# Fitting a minibinder to the helices of ZapA

A helical surface that mixes leucines and tyrosines with charged side chains poses a chemical problem: a binder has to cover the greasy patches while leaving each charge either a partner or access to water. The site here belongs to the cell division protein ZapA from an unclassified Quinella, and the binder was an 89-residue miniprotein. All structures, and the effect of every substitution, were computed by structure prediction rather than measured.

Target sequence: MAAKDDKPTGELKRVEVEIFGEVYRLRTEDPDGLAKLVHMVDSTMKQISQSTRTFAGSRIAVLAALKIAEDYMQLKRDYDELLHLLDENK

Starting binder: SEEDEREDARIVAAIDRRLVPLEAGAITDPSDQMQAASSLIRDVIDLIRAQVRRDGSVSASVRDLAERILRAARSVLDHVEELMAKVAQ

Computed backbone of the complex, before any changes:
């Protein structure tokens, strides 16, 4: 309870963002952080669109989400592997 | 052997050159940051495993390099996790 009272009562801010040519109206506690996420998604979608000449935008969005998730999961696995390897060979 | 130590030093130097831009914040795209960190981790793992097979232990210089890589990678993970947590609300 005490350490888990993490539902913020603070201000959700309304922002408009543009991702792959489309405008989305979102709410966030951290507009600057959201802008960084938007840039990451938008740049990933653009990279995929350059290599996938005929895909619809919704399919490109799904592929971008999978790519980002894959990169995150891979980094977590690699991090844990290195950490354990160093611990095993003190 | 001295040949092994010189080769290890060359590999350390090559990894170090790639690590410095990540530590300095020169890589601004979070996806590029993640890919760079993963690549550095994999390369230092290969070097650690080669030393363990060959010498039975990890040299101080390679351990220090690996710890720097862990700190840089932790920072990338923290940044991405923080960004993702704010979107989930």
């Amino acid at each position: 309870m005490a350490a888990k009272d993490d539902k913020p009562t603070g201000e959700l801010k309304r922002v408009e963002v543009e991702i792959f040519g489309e405008v989305y109206r979102l709410r966030t506690e951290d507009p600057d952080g959201l802008a960084k996420l938007v840039h990451m998604v938008d740049s990933t979608m653009k990279q995929i669109s350059q290599s996938t000449r005929t895909f619809a935008g919704s399919r490109i969005a799904v592929l971008a989400a999978l790519k980002i998730a894959e990169d995150y999961m891979q980094l977590k696995r690699d991090y844990d592997e290195l950490l354990h390897l160093l611990d095993e060979n003190k | 052997s001295e040949e092994d130590e010189r080769e290890d030093a060359r590999i350390v130097a090559a990894i170090d050159r790639r690590l410095v831009p990540l530590e300095a914040g020169a890589i601004t795209d979070p996806s590029d940051q993640m890919q760079a960190a993963s690549s550095l981790i994999r390369d230092v793992i290969d070097l650690i495993r080669a030393q363990v097979r060959r010498d039975g232990s990890v040299s101080a210089s390679v351990r220090d390099l690996a710890e720097r890589i862990l700190r840089a990678a932790r920072s990338v993970l923290d940044h991405v996790e923080e960004l993702m947590a704010k979107v989930a609300q």

The binder's second and third helices lay along ZapA from Asp71 to Lys90 and also reached a patch around its Leu37 and Met40. Each mutant was built on the best design so far.

## Arg63 to Ala and Leu83 to Gly

In binder helix 3, Arg63 hydrogen-bonded to the backbone of ZapA's Asn89 and touched its Lys90, while Leu83 rested on target Gly33 and Leu37. Changing them to Ala and Gly had a neutral influence on predicted binding, and neither was kept. Both replacements only grazed the target, suggesting that the old contacts were dispensable.

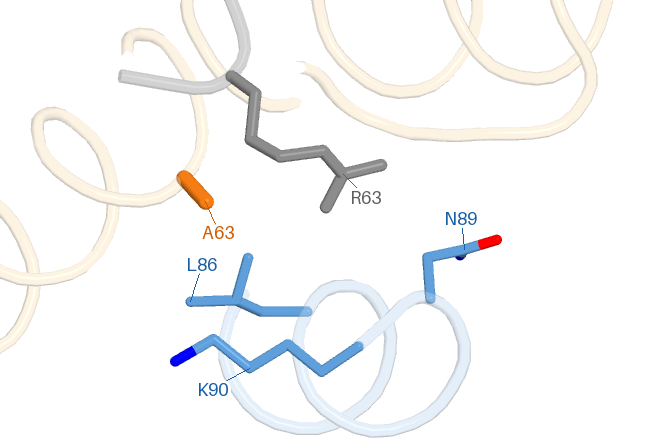
Arg63 to Ala, with the old side chain gray, the new one orange, and target Leu86, Asn89 and Lys90 blue. These views use one predicted model apiece and draw its polar contacts as dashes; some don't hold up in repeat predictions, and the text doesn't count them.

## Leu77 to Arg

Leu77, in binder helix 3, lay against ZapA's Tyr72, Leu75, Lys76 and Tyr79. Modelling Arg here suggested better binding, and the substitution was carried forward. The arginine retained only the contact with target Lys76, and binder Ala37 eased away from target Leu75, so the contacts do not explain the gain.

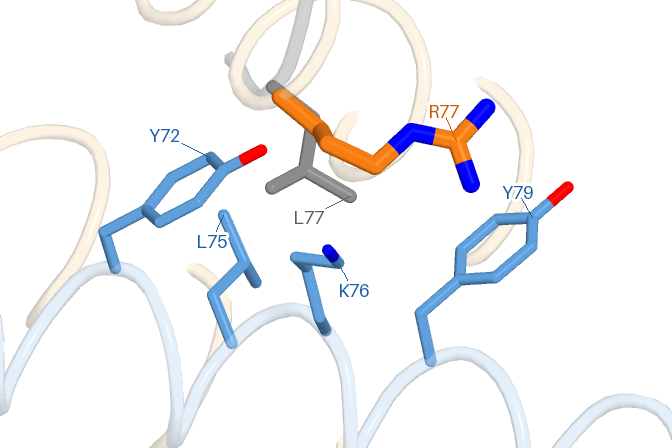
Leu77 to Arg, with target Tyr72, Leu75, Lys76 and Tyr79.

## Asp29 to Lys and Arg49 to Tyr

Asp29, in a binder loop, hydrogen-bonded to ZapA's His39, while Arg49 in helix 2 formed a salt bridge with target Glu81. The mutant with Lys and Tyr was predicted to bind less strongly and was dropped. Both new residues still touched ZapA, but the two polar bonds were gone, and either loss could have been responsible.

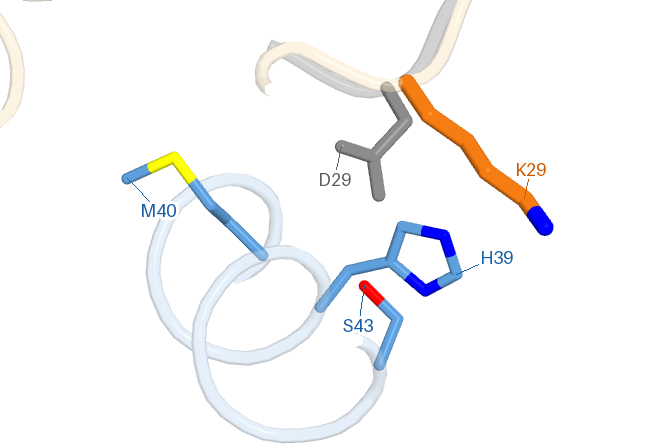
Asp29 to Lys, with target His39, Met40 and Ser43.

## Ser31 to Leu

Ser31 sat early in binder helix 2, against ZapA's Met40. Leu at this position disfavored predicted binding and was not kept. It touched target Asp71 instead, and binder Asp29 lost its hydrogen bond to target His39. A bulky, greasy group may have fitted poorly beside the acid and disturbed the nearby loop.

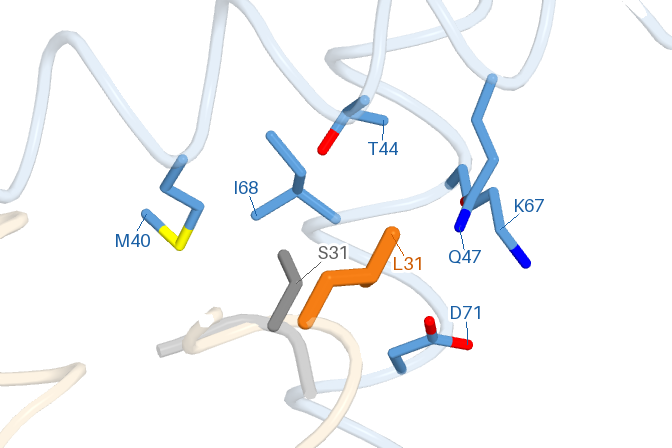
Ser31 to Leu, with target residues including Met40 and Asp71.

## Asp29 to Ser and Leu83 to Met

Ser replaced binder Asp29, the partner of ZapA's His39, and Met replaced Leu83, which touched target Gly33 and Leu37. The calculation suggested poorer binding, so both were discarded. Met83 kept those contacts and added target Lys36, whereas Ser29 found no lasting partner. That made the loop the likelier cause, though it was not tested alone.

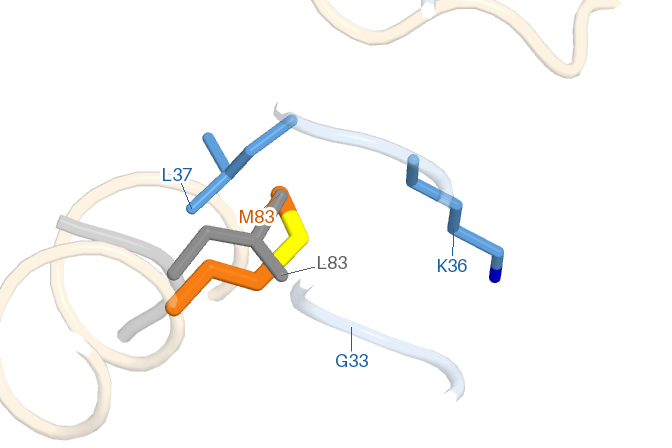
Leu83 to Met, with target Gly33, Lys36 and Leu37.

## Ile45 to Gln and Ser61 to Ala

Ile45, in binder helix 2, nestled among ZapA's Glu81, Leu82 and Leu85, while Ser61 in helix 3 had no consistent target contact. The mutant with Gln and Ala probably bound less strongly, according to the model, and was set aside. Gln45 touched only the leucines, Ala61 stayed off the interface, and binder Arg49 lost its salt bridge. A polar amide plausibly suited this greasy patch less well.

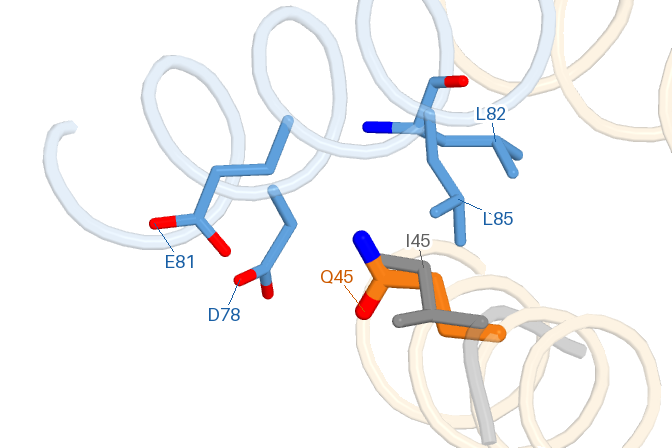
Ile45 to Gln, with target Asp78, Glu81, Leu82 and Leu85.

## Gln35 to Arg and Met84 to Phe

Gln35, in binder helix 2, hydrogen-bonded to ZapA's Asp71, while Met84 in helix 3 had no stable hold on the target. Together, Arg and Phe favored predicted binding, and both joined the best design so far. Arg35 formed a salt bridge with Asp71, despite the positive target Lys67 nearby. Phe84 settled against target Leu37, Ile68 and Tyr72. The charge pair, the newly covered hydrophobic patch or both may have helped.

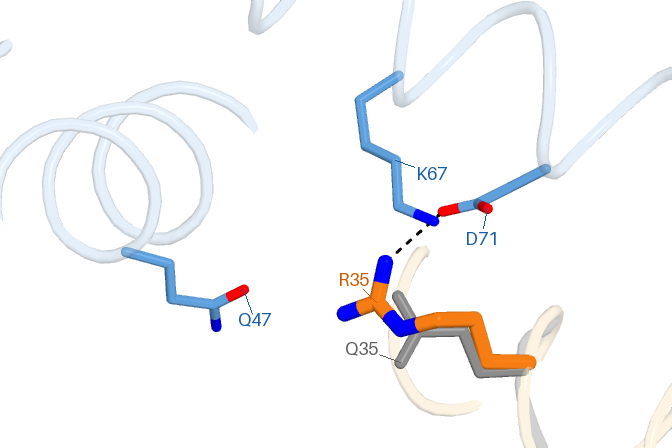
Gln35 to Arg, with target Gln47, Lys67 and Asp71.

## Asp29 to Asn and His79 to Tyr

Binder Asp29 was bonded to ZapA's His39, and His79 in helix 3 just brushed target Lys36. Modelling Asn and Tyr suggested unchanged binding, and neither was adopted. Tyr79 remained peripheral, while Asn29 stayed against His39 and hydrogen-bonded to target Ser43, perhaps making up for the bond it lost.

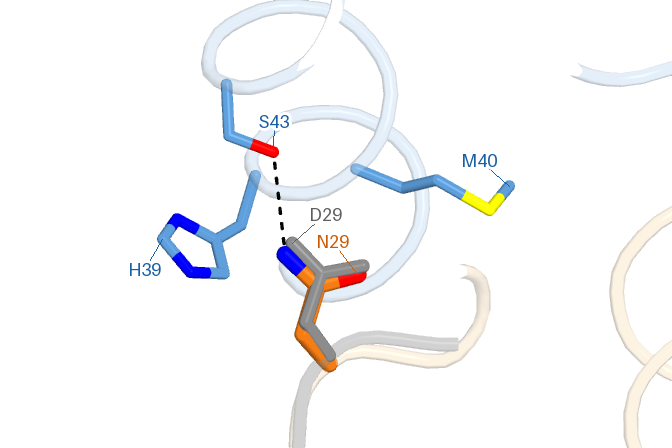
Asp29 to Asn, with target His39, Met40 and Ser43.

## Val87 to Ala

Val87, near the end of binder helix 3, leaned on ZapA's Leu37. The Ala mutant was expected to bind about as strongly, so Val stayed. Alanine scarcely reached Leu37, but binder Leu83 and Phe84 also covered that residue, which may explain the tolerance.

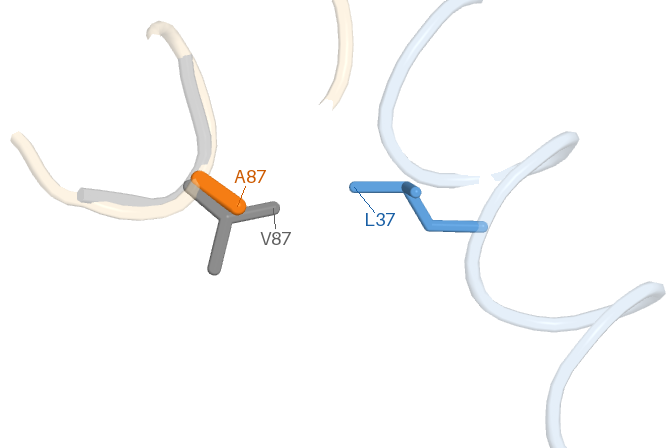
Val87 to Ala, with target Leu37.

## Arg63 to Glu and Leu70 to Gln

In binder helix 3, Arg63 met ZapA's Asn89 and Lys90, and Leu70 lay against target Tyr79, Leu82 and Leu83. Introducing Glu and Gln had a neutral influence on computed binding, and the pair was left behind. Glu63 let go of the target, while Gln70 touched target Tyr79 and Leu86. Neither position appeared to depend on its original chemistry.

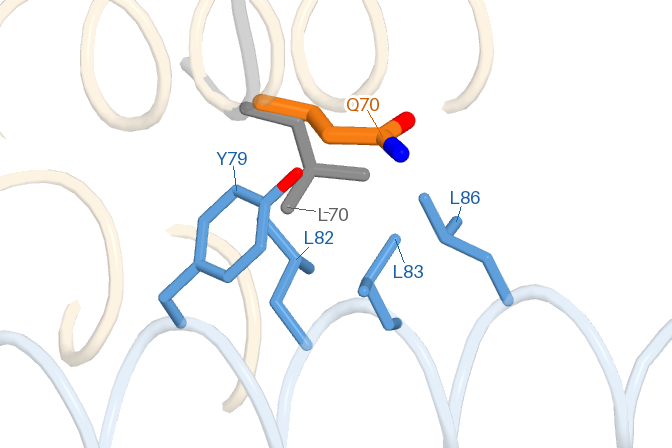
Leu70 to Gln, with target Tyr79, Leu82, Leu83 and Leu86.

## Arg18 to Lys and Ile48 to Val

Arg18, in binder helix 1, was outside the interface, whereas Ile48 in helix 2 touched ZapA's Leu85 and Leu86. The prediction for Lys and Val suggested much the same binding, and neither was retained. Lys18 stayed uninvolved, and the shorter Val48 held on to Leu85 alone, which was apparently enough.

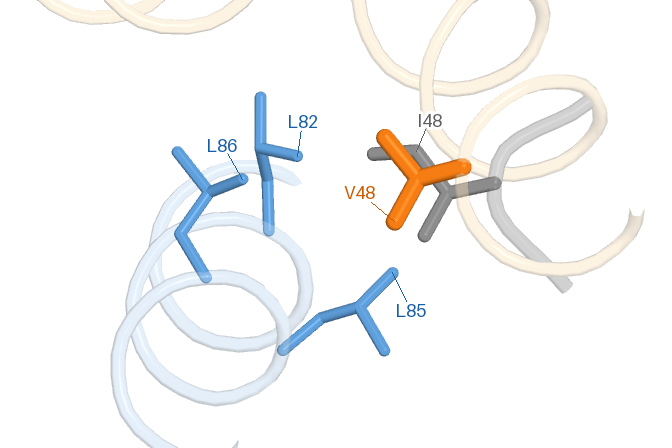
Ile48 to Val, with target Leu82, Leu85 and Leu86.

## Ala37 to Pro and Ile48 to Leu

In binder helix 2, Ala37 skimmed ZapA's Leu75 and Ile48 rested on target Leu85 and Leu86. The mutant with Pro and Leu was predicted to bind far less strongly and was rejected. Leu48 kept both contacts and Pro37 pressed on Leu75, but binder Asp29 and Ser31 lost target His39 and Met40, respectively. Proline cannot donate a helical backbone hydrogen bond, so a distorted helix was the likely, though unisolated, cause.

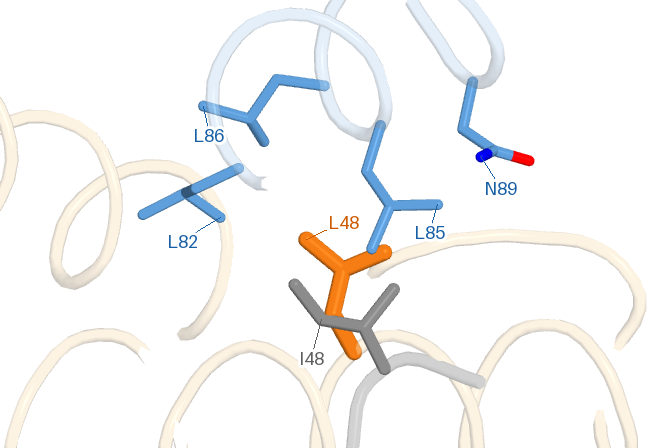
Ile48 to Leu, with target Leu82, Leu85, Leu86 and Asn89.

## Arg35 to Ala and Phe84 to Leu

Binder Arg35 paired with ZapA's Asp71, and Phe84 covered target Leu37, Ile68 and Tyr72. Modelling Ala and Leu in their place suggested much poorer binding, so Arg and Phe stayed. Neither smaller side chain maintained contact with the target. At least one of the two interactions probably mattered greatly, but their shares could not be separated.

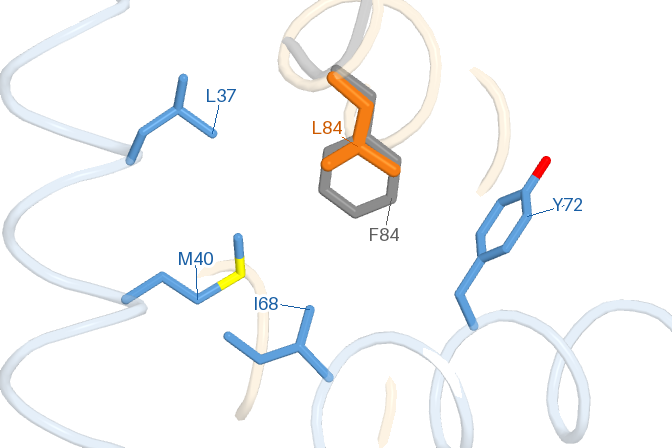
Phe84 to Leu, with target Leu37, Met40, Ile68 and Tyr72.

## Ser31 to Asn and Leu70 to Tyr

Binder Ser31 touched ZapA's Met40, and Leu70 touched target Tyr79, Leu82 and Leu83. Asn and Tyr had little net influence on predicted binding and were not carried forward. Asn31 hydrogen-bonded to the target's Met40 backbone, Ser43 and Thr44, and Tyr70 to its Tyr79. The new bonds may only have repaid the cost of stripping water from these groups.

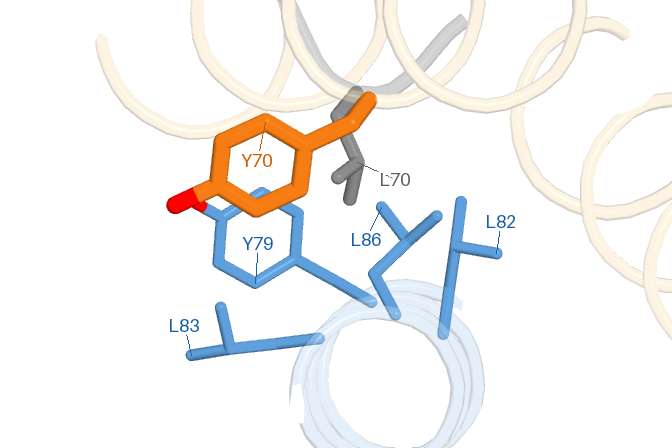
Leu70 to Tyr, with target Tyr79, Leu82, Leu83 and Leu86.

## Ser31 to Gly and Ala66 to Gly

Binder Ser31 lay against ZapA's Met40, and Ala66 in helix 3 against target Leu86. The double glycine mutant probably bound more strongly, by the model's estimate, and became the best design so far. Both glycines made only glancing contact, but binder Asp29 and Arg63 gained hydrogen bonds to the backbones of Met40 and Leu86, respectively, and binder Val58 reached target Asn89. Removing one or both side chains may have let the proteins settle closer.

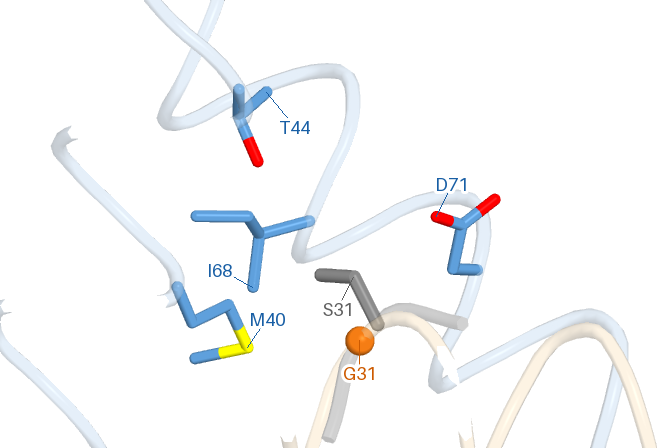
Ser31 to Gly, with target Met40, Thr44, Ile68 and Asp71.

## Ile48 to Phe and Val87 to Ile

Binder Ile48 contacted ZapA's Leu85 and Leu86, and Val87 contacted target Leu37. Evaluating Phe and Ile suggested no change in predicted binding, and neither was kept. Ile87 preserved its contact, and Phe48 additionally reached target Asn89. Losses elsewhere, including binder Val58's contact with that same asparagine, may have offset any gain.

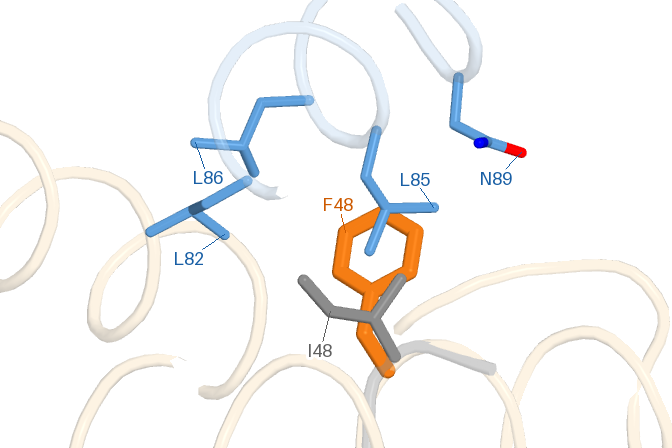
Ile48 to Phe, with target Leu82, Leu85, Leu86 and Asn89.

## The resulting design

The best design overall combined Ser31 to Gly, Gln35 to Arg, Ala66 to Gly, Leu77 to Arg and Met84 to Phe. It was predicted to bind far better than the starting design, with a confidently modelled interface.

Final binder: SEEDEREDARIVAAIDRRLVPLEAGAITDPGDQMRAASSLIRDVIDLIRAQVRRDGSVSASVRDLGERILRAARSVRDHVEELFAKVAQ

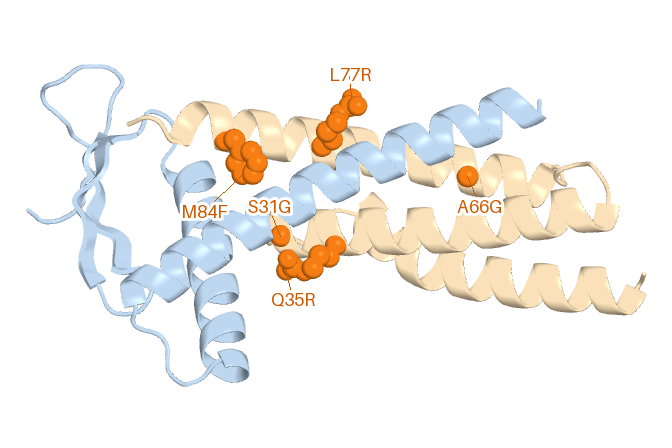
The final complex, with ZapA pale blue, the binder pale orange, and side chains that differ from the start as orange spheres.

## What ZapA wants from a binder

The predictions favored a hydrophobic stripe on binder helix 2, with Met34, Ile41, Val44, Ile45 and Ile48 facing ZapA's Leu75, Leu82, Leu85 and Leu86. Beside it, binder Arg35, Arg42 and Arg49 paired with the target acids Asp71, Asp78 and Glu81. Positions 34, 41, 42 and 44 were never varied, so their roles rested on modelled contacts alone.

Elsewhere on the binder, the favored designs had an aromatic ring at 84, a hydrogen-bonding Asp or Asn at 29, and glycines at 31 and 66, all on the evidence of paired substitutions. Arg at 77 helped on its own, for unclear reasons. Positions 63, 70 and 87 were permissive, and 48 accepted both smaller and larger hydrophobic groups.

The predictions argued against Leu at binder position 31. With less certainty about individual causes, they also disfavored proline within helix 2, a polar residue at 45, Lys or Ser at 29, loss of the Arg49 salt bridge, and shrinking positions 35 and 84 together.